# Editing a minibinder against a Cellulophaga dehydratase

The target was a putative pterin-4-alpha-carbinolamine dehydratase from Cellulophaga.

Target sequence: MEALSILEIERILEQLDGWEYIDGAIETSFQFENFKEAFTIMTRIAFECEAQGHHPDWSNVYNSLHIRLNTHDVEGVTEKDFRLARAIESIVDSE

Starting binder: SLEEVMAEARELLQQLADAVEAGDKEAAQEALREIMRLYVRAKNPGEMEAAIESDEEFNRRFDELTDELEELMGDEPFVFTFSAADFNQ

Computed backbone of the complex, before any changes:
């Protein structure tokens, strides 16, 4: 699997509101009403990462969830990252 | 096994309860981090997710304790960071 070009990434991002390409990764942030909601979503995302066998570099700050996805093996963004990003959006929307 | 994982989760939940009762914010955050770490390292993620969702007593206690912890924390943030090394690969 090869890293997507910046043009390919930007084209896909046009259809994925709230995500940006930054320093070799795609990133987004979610704001939750309270800690319990944020923790629940983080847990569901973690289970989805294990189910897909794709694991992001990830940081969480406060009760805002900041997600940073890339594919470590190619040091760039691949379709695996976008597949996981769409699943994350679905998990967040179900709340 | 799944039973062993859930037993560990319940023990960590008790650690969370003890920390919240003591007003120990750092211990409470560590207990939550350990619960999350237990979940992210699960070898059978679909089964683990279903077990958690079906354990009504665990969820009720978790809700109560996180509500109490949120009051204890006030405006103070929780910070959780995970890298690829934290996941079961």
């Amino acid at each position: 699997m090869e890293a997507l070009s910046i043009l390919e990434i930007e084209r896909i991002l046009e259809q994925l509101d709230g995500w940006e390409y930054i320093d070799g990764a795609i990133e987004t942030s979610f704001q939750f009403e309270n800690f319990k909601e944020a923790f629940t979503i983080m847990t569901r995302i973690a289970f989805e990462c294990e189910a897909q066998g794709h694991h992001p570099d990830w940081s969480n700050v406060y009760n805002s969830l900041h997600i940073r996805l890339n594919t470590h093996d190619v040091e760039g963004v691949t379709e695996k990252d976008f597949r996981l990003a769409r699943a994350i959006e679905s998990i967040v929307d179900s709340e | 096994s799944l039973e062993e994982v859930m037993a560990e989760a319940r023990e960590l939940l008790q650690q969370l309860a003890d920390a919240v009762e003591a007003g120990d914010k750092e211990a409470a955050q560590e207990a939550l981090r350990e619960i999350m770490r237990l979940y992210v390292r699960a070898k059978n993620p679909g089964e683990m997710e279903a077990a958690i969702e079906s354990d009504e007593e665990f969820n009720r206690r978790f809700d109560e304790l996180t509500d109490e912890l949120e009051e204890l924390m006030g405006d103070e943030p929780f910070v959780f960071t995970f890298s690829a090394a934290d996941f079961n690969q």

Every structure and outcome here was a computational prediction, not a laboratory measurement.

## 1. Tyr39→Phe + Ser83→Leu

Tyr39, on the binder's second helix, lay against target Thr43 and Phe47, while loop residue Ser83 only grazed target Pro56. Predicted binding after these edits remained comparable.

The new phenylalanine merely brushed target Phe47, and the leucine met target Asp57. A loss and a gain may have cancelled, or neither mattered much. The starting design remained the current lead.

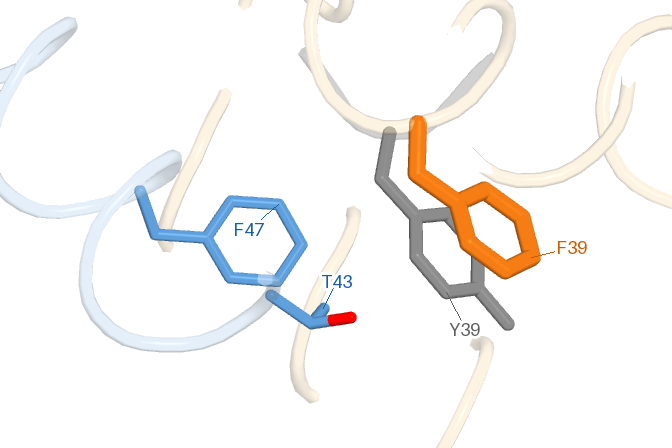
Tyr39→Phe beside target Thr43 and Phe47, with the old side chain gray, the new one orange and target residues blue. Each close-up shows one of several predicted models, with close polar atoms joined by dashes; only those that persist from model to model count as bonds in the text.

## 2. Tyr39→Thr

This mutant exchanged the ring resting on target Thr43 and Phe47 for a short polar side chain. All told, it was predicted to bind no differently from the current lead.

Threonine hardly reached target Thr43 and lost Phe47, suggesting that the ring was dispensable in this design. The edit was not kept.

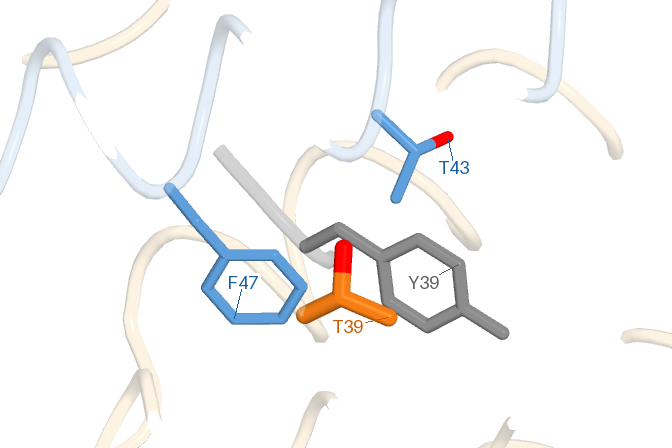
Tyr39→Thr beside target Thr43 and Phe47.

## 3. Met36→Phe + Val79→Gln

Binder Met36, in helix 2, nestled against target Phe39, Met42 and Thr43. Val79, on the binder's strand, skimmed target Asn60. The mutant was modelled as on par with the current lead.

Phenylalanine kept methionine's partners and added target Ala46 and Trp58, while glutamine met target Val61. The patch apparently had room for a larger hydrophobic group, but extra contact brought no evident benefit, and neither edit was retained.

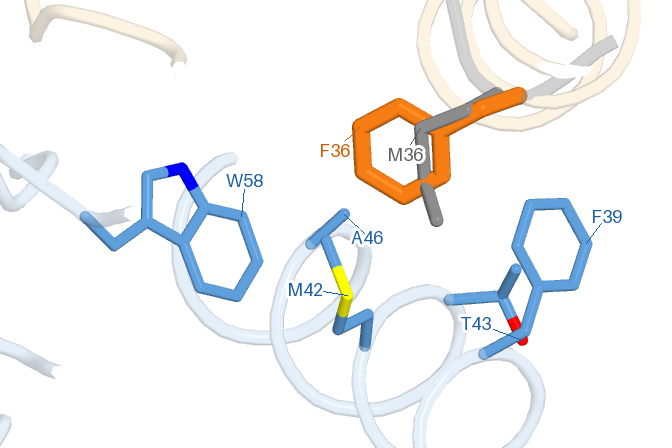
Met36→Phe among target Phe39, Met42, Thr43, Ala46 and Trp58.

## 4. Tyr39→Leu + Phe80→Leu

Binder Tyr39 touched target Thr43 and Phe47. Strand residue Phe80 contacted target Phe35, Phe39, Met42 and Asn60, pairing backbones with the last. Under these edits, predicted affinity held steady.

Leu80 kept target Phe35, Phe39 and the backbone hydrogen bond, which may have been enough. Leu39 made only glancing contact, and binder Met36 lost target Thr43. The current lead stood.

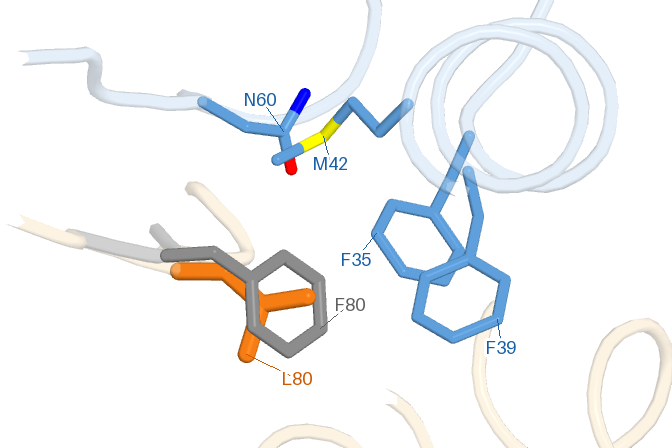
Phe80→Leu with target Phe35, Phe39, Met42 and Asn60.

## 5. Phe78→Ala + Phe82→Met

Binder loop residue Phe78 leaned on target Phe35 and shared a backbone hydrogen bond with target Tyr62. On the strand, Phe82 both touched target Trp58 and paired with its backbone. With these edits, the binder was expected to grip about the same.

Alanine gave up Phe35, while methionine stayed against Trp58 and added a hydrogen bond through its backbone. The backbone pairing survived, which probably made the rings expendable. Neither edit was adopted.

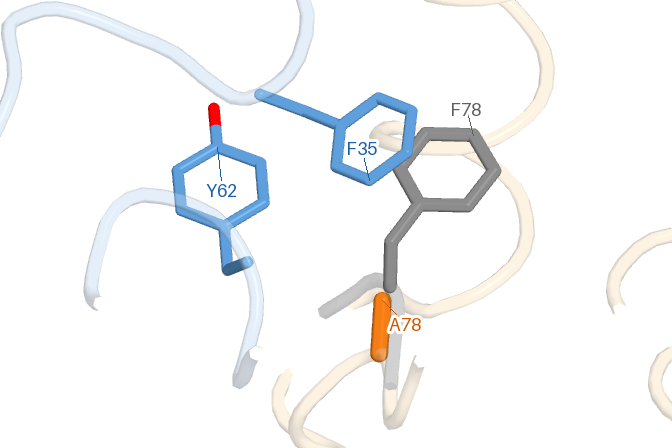
Phe78→Ala near target Phe35 and Tyr62.

## 6. Val5→Ala + Phe78→Pro + Phe87→Gln

Binder Val5, in helix 1, had no lasting target contact. Phe78 engaged target Phe35 and Tyr62, and loop residue Phe87 lay among target Ala46, Glu50, His55 and Trp58. The prediction for this trio: no change in binding.

Proline rested on Phe35 and Tyr62 and preserved the backbone bond. Glutamine kept only His55 but hydrogen-bonded to the backbone of target Pro56, and Ala5 stayed uninvolved. Gains may have offset the lost aromatic packing, and the current lead was unchanged.

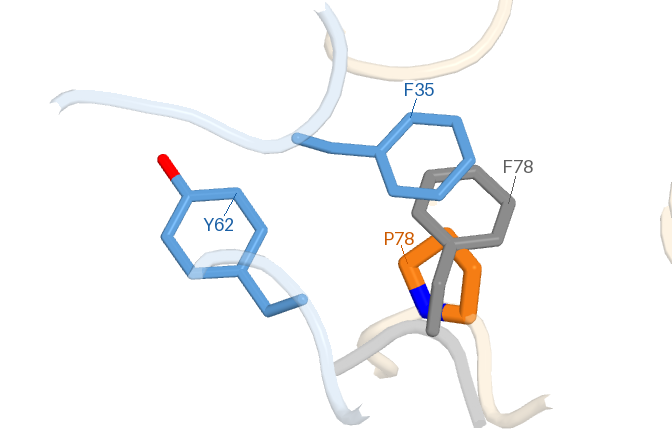
Phe78→Pro near target Phe35 and Tyr62.

## 7. Asn88→Arg

Asn88, in the binder's tail, made faint contact with target His55. Computed binding after this edit remained comparable.

Arginine found no stable partner, so its charge probably contributed little. Binder Phe80 also slipped off target Phe35 without apparent cost. The edit was left behind.

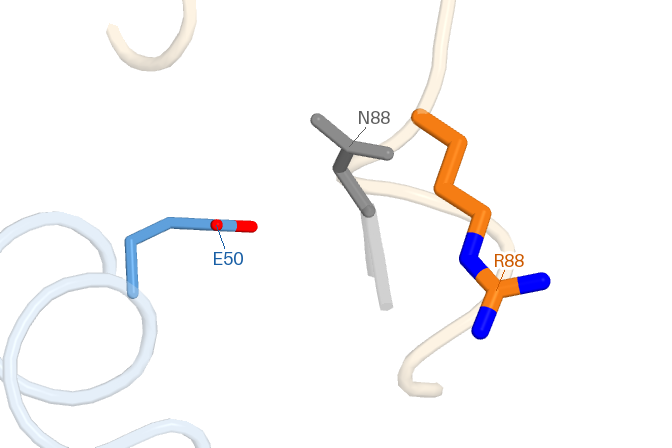
Asn88→Arg shown with target Glu50.

## 8. Leu32→Tyr + Met36→Gly + Pro45→Val

In binder helix 2, Leu32 touched target Phe35 and Phe39, and Met36 covered target Phe39, Met42 and Thr43. Pro45, in helix 3, met target Phe47. All told, this mutant was predicted to bind more weakly than the current lead.

It could not be placed reliably on the target and was dropped. Glycine removes hydrophobic surface and tends to destabilize helices, making it a plausible cause, although the other edits could share the blame.

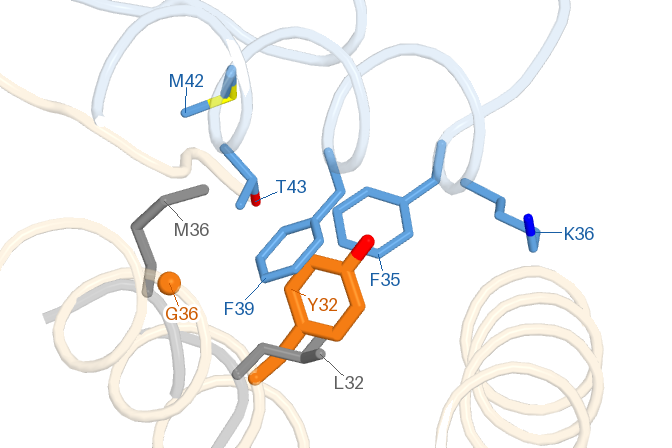
Met36→Gly and Leu32→Tyr laid onto the earlier design's pose, with target Phe35, Lys36, Phe39, Met42 and Thr43.

## 9. Met36→Lys + Phe82→Tyr + Ser83→Ile

Binder Met36 sat on target Phe39, Met42 and Thr43, Phe82 paired with target Trp58, and Ser83 grazed target Pro56. The mutant was modelled as likely looser than the current lead.

No dependable binding arrangement emerged, and the edits were discarded. Placing a charged lysine on a largely hydrophobic patch could be costly, but its effect was not separated from the others.

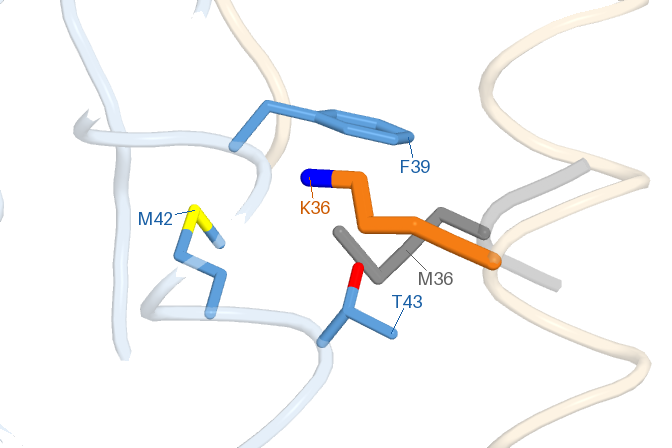
Met36→Lys with target Phe39, Met42 and Thr43.

## 10. Phe62→Met + Asp63→Glu + Gln89→Ala

In binder helix 4, Phe62 touched target Phe39 and Asp63 formed a salt bridge with target Lys36. The terminal Gln89 had no regular partner. Under these edits, expected affinity held steady.

Glutamate preserved the charge and the bridge, while neither methionine nor alanine engaged the target. The ring at binder position 62 therefore seemed to matter little. None of the edits went forward.

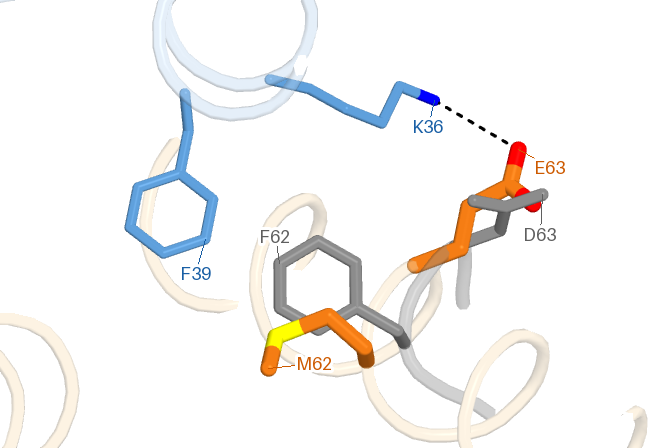
Asp63→Glu and Phe62→Met beside target Lys36 and Phe39.

## 11. Val40→Gln

Val40, in binder helix 2, rested against target Ala46. With glutamine there, the binder was predicted to grip the target far better.

Gln40 reached target Trp58, lying against it and forming a hydrogen bond. Its greater length and polar amide probably supplied what valine could not. Elsewhere, binder Pro45 met target Ala51, Asp67 formed a salt bridge with target Lys36, and Ser83 hydrogen-bonded to target Asp57, although binder Asp63 and Phe80 lost some packing. This mutant became the current lead.

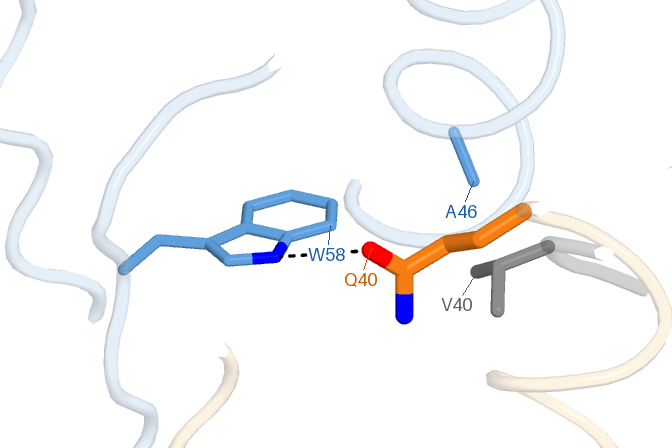
Val40→Gln beside target Ala46 and Trp58.

## 12. Leu69→Phe + Phe78→Pro + Phe87→Ile

In the current lead, Leu69 of helix 4 had no consistent target contact, Phe78 engaged target Phe35 and the Tyr62 backbone, and Phe87 touched target His55. The prediction for these edits: a better binder.

Phe69 reached Phe35, Pro78 lay against Phe35 and Tyr62 with its backbone bond intact, and Ile87 kept His55. Binder Glu70 traded its hydrogen bond to target Phe35 for one to Tyr62. Fuller enclosure of the Phe35 ring may explain the gain, though no single edit could be credited. All three joined Gln40 in the current lead.

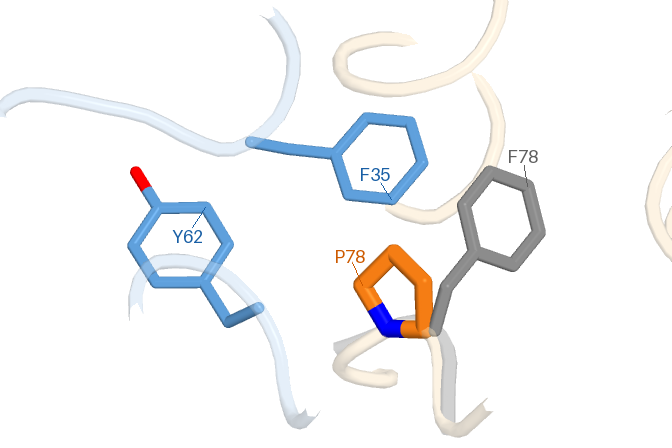
Phe78→Pro with target Phe35 and Tyr62.

## 13. Gly46→Arg + Glu70→Leu

Gly46, in binder helix 3, had no steady partner. Glu70, in helix 4, touched target Phe35 and Tyr62 and hydrogen-bonded to the latter. Predicted binding after these edits improved.

Arginine formed a salt bridge with target Glu48 and leaned on target Ala51, while leucine settled against target Phe35 and Lys36. The new charge pair, a nonpolar neighbor for the Phe35 ring, or both could have helped. This mutant took over as the current lead.

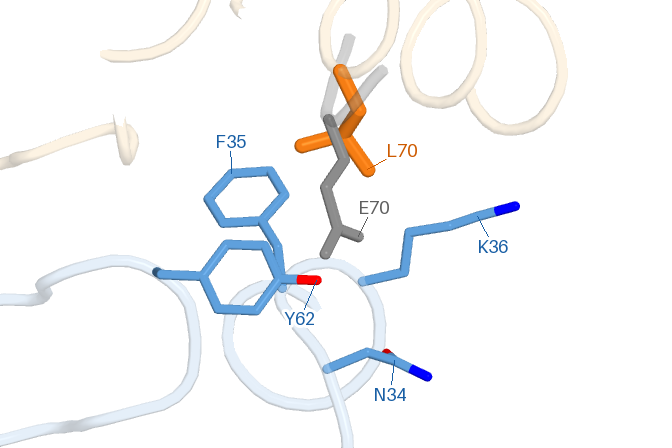
Glu70→Leu among target Asn34, Phe35, Lys36 and Tyr62.

## 14. Glu49→Met + Phe82→Tyr

Glu49, in binder helix 3, lay on target Phe47. Phe82 touched target Met42 and Trp58 and paired with the Trp58 backbone. All told, the mutant was computed to bind more weakly than the current lead.

Both replacements kept those contacts, and methionine added target Arg44, so the contacts offered no clear explanation. A hydroxyl may be unwelcome at binder position 82, but tyrosine was never tried there alone. The pair was set aside.

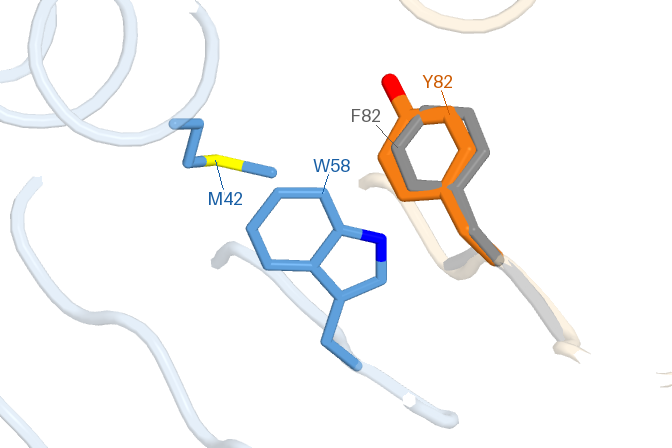
Phe82→Tyr beside target Met42 and Trp58.

## 15. Tyr39→Phe + Met48→Phe

Binder Tyr39 contacted target Thr43 and Phe47, and Met48, in helix 3, also touched Phe47. This mutant was modelled as likely looser than the current lead.

Both new rings kept those partners. Binder Ile52 lost target Phe47, while binder Phe80 regained target Phe39. This mutant alone could not show which edit was responsible, and neither was kept.

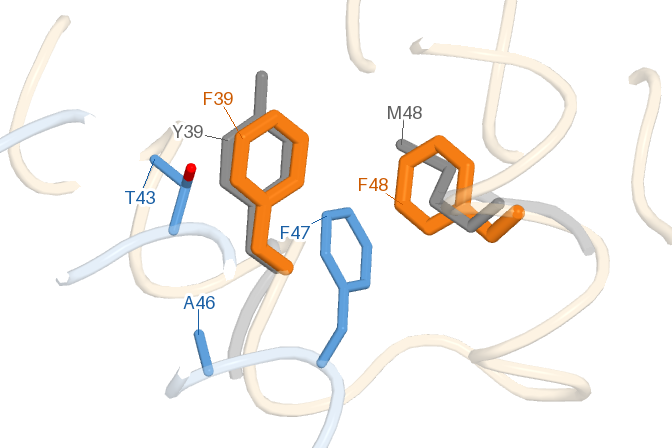
Tyr39→Phe and Met48→Phe with target Thr43, Ala46 and Phe47.

## 16. Tyr39→Phe

This edit removed only the hydroxyl from the binder ring lying on target Thr43 and Phe47. Under it, predicted affinity went down.

The ring held both contacts, although binder Leu70 lost target Lys36. No hydrogen bond from the hydroxyl to the target had been seen, so the cause was unclear. Because the starting design had tolerated replacements here, tyrosine's value probably depended on the surrounding interface. The current lead kept Tyr39.

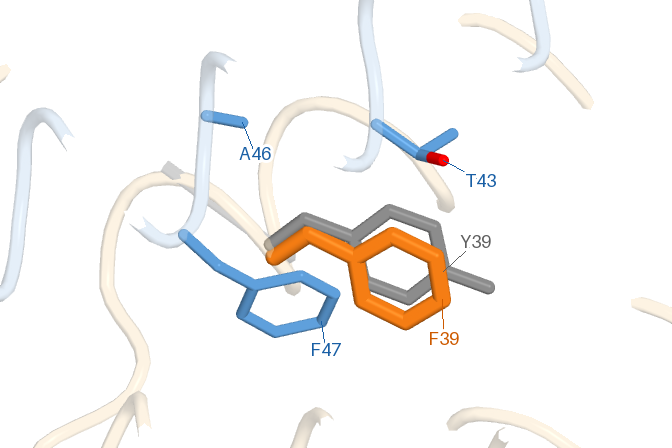
Tyr39→Phe with target Thr43, Ala46 and Phe47.

## 17. Gln15→Lys + Tyr39→Phe + Met48→Phe

Gln15, in binder helix 1, made no persistent target contact. Tyr39 touched target Thr43 and shared target Phe47 with Met48. With these edits, the binder was expected to grip worse than the current lead.

Lysine found no partner, the rings kept the old contacts, and binder Ile52 again lost Phe47. The result echoed mutant 15, suggesting that the added charge offered no rescue. The current lead stayed.

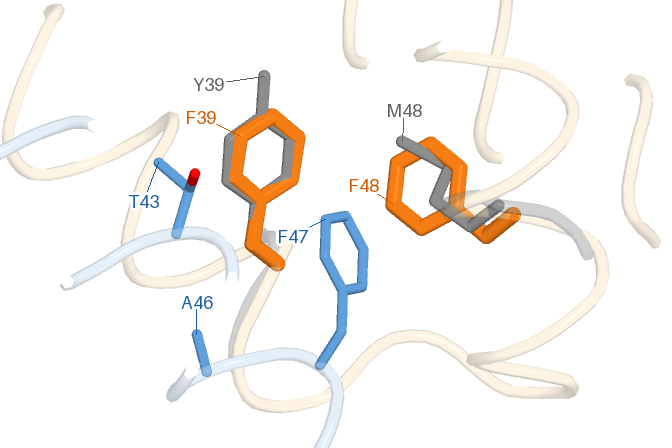
Tyr39→Phe and Met48→Phe near target Thr43, Ala46 and Phe47.

## 18. Met48→Phe

Here binder Met48, a neighbor of target Phe47, was replaced on its own. The prediction: no change in binding.

Phenylalanine kept that contact, and binder Ile52 lost it once more, this time without penalty. That pointed to Tyr39→Phe as the likely liability in mutants 15 and 17. Met48 remained in the current lead.

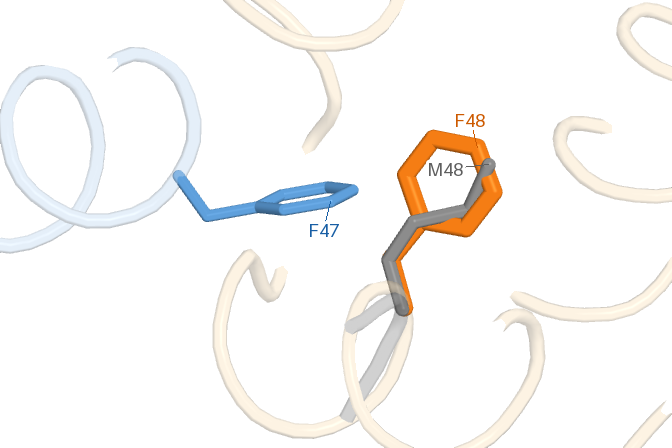
Met48→Phe beside target Phe47.

## 19. Asp63→Glu + Phe80→Gly

Binder Asp63 formed a salt bridge with target Lys36, while strand residue Phe80 touched target Phe35 and paired with the target's Asn60 backbone. Predicted binding after these edits deteriorated sharply.

The mutant had no trustworthy placement on the target. Glutamate had been tolerated in mutant 10, so glycine was the likelier cause. Unlike the leucine in mutant 4, it offered no hydrophobic side chain, and its flexibility may have unsettled the strand. Both edits were dropped.

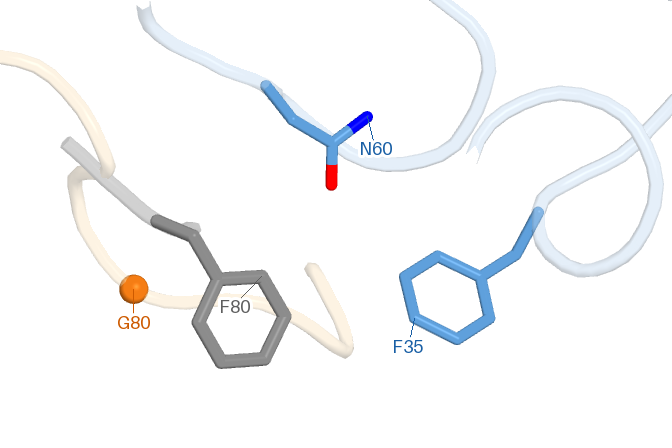
Phe80→Gly laid onto the earlier design's pose, with target Phe35 and Asn60.

## What this target wants from a binder

The best design was mutant 13, predicted to bind far better than the start. It carried Val40→Gln + Gly46→Arg + Leu69→Phe + Glu70→Leu + Phe78→Pro + Phe87→Ile.

Final binder: SLEEVMAEARELLQQLADAVEAGDKEAAQEALREIMRLYQRAKNPREMEAAIESDEEFNRRFDELTDEFLELMGDEPPVFTFSAADINQ

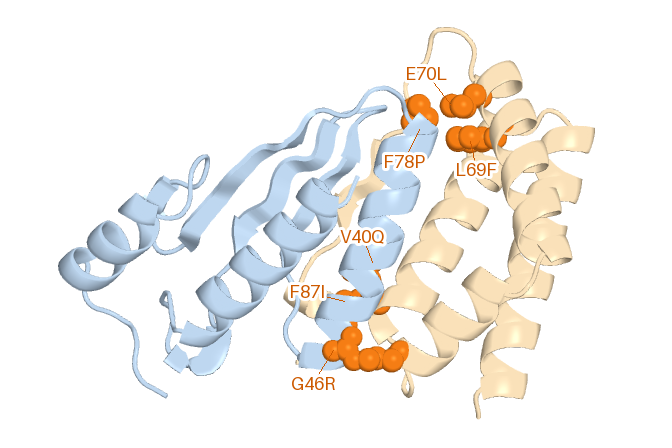
The final complex, with the target pale blue, the binder pale orange and side chains that differ from the start as orange spheres.

The predictions most clearly favored glutamine at binder position 40, within hydrogen-bonding reach of target Trp58. As parts of combined edits, they also favored nonpolar Phe69, Leu70 and Pro78 around target Phe35, and a positive Arg46 facing target Glu48.

These additions built on a largely hydrophobic interface. Binder Leu32 and Met36 covered target Phe39, while Tyr39 and helix 3 surrounded target Phe47. Binder residues 78, 80 and 82 paired backbones with target Tyr62, Asn60 and Trp58, and acidic side chains at binder positions 63 and 67 matched target Lys36.

The predictions favored keeping sizeable hydrophobic side chains at binder positions 36, 80 and 82, and tyrosine at 39 in the final interface. They argued against glycine at 36 or 80, lysine at 36 and tyrosine at 82, although each of those was tried only alongside other edits.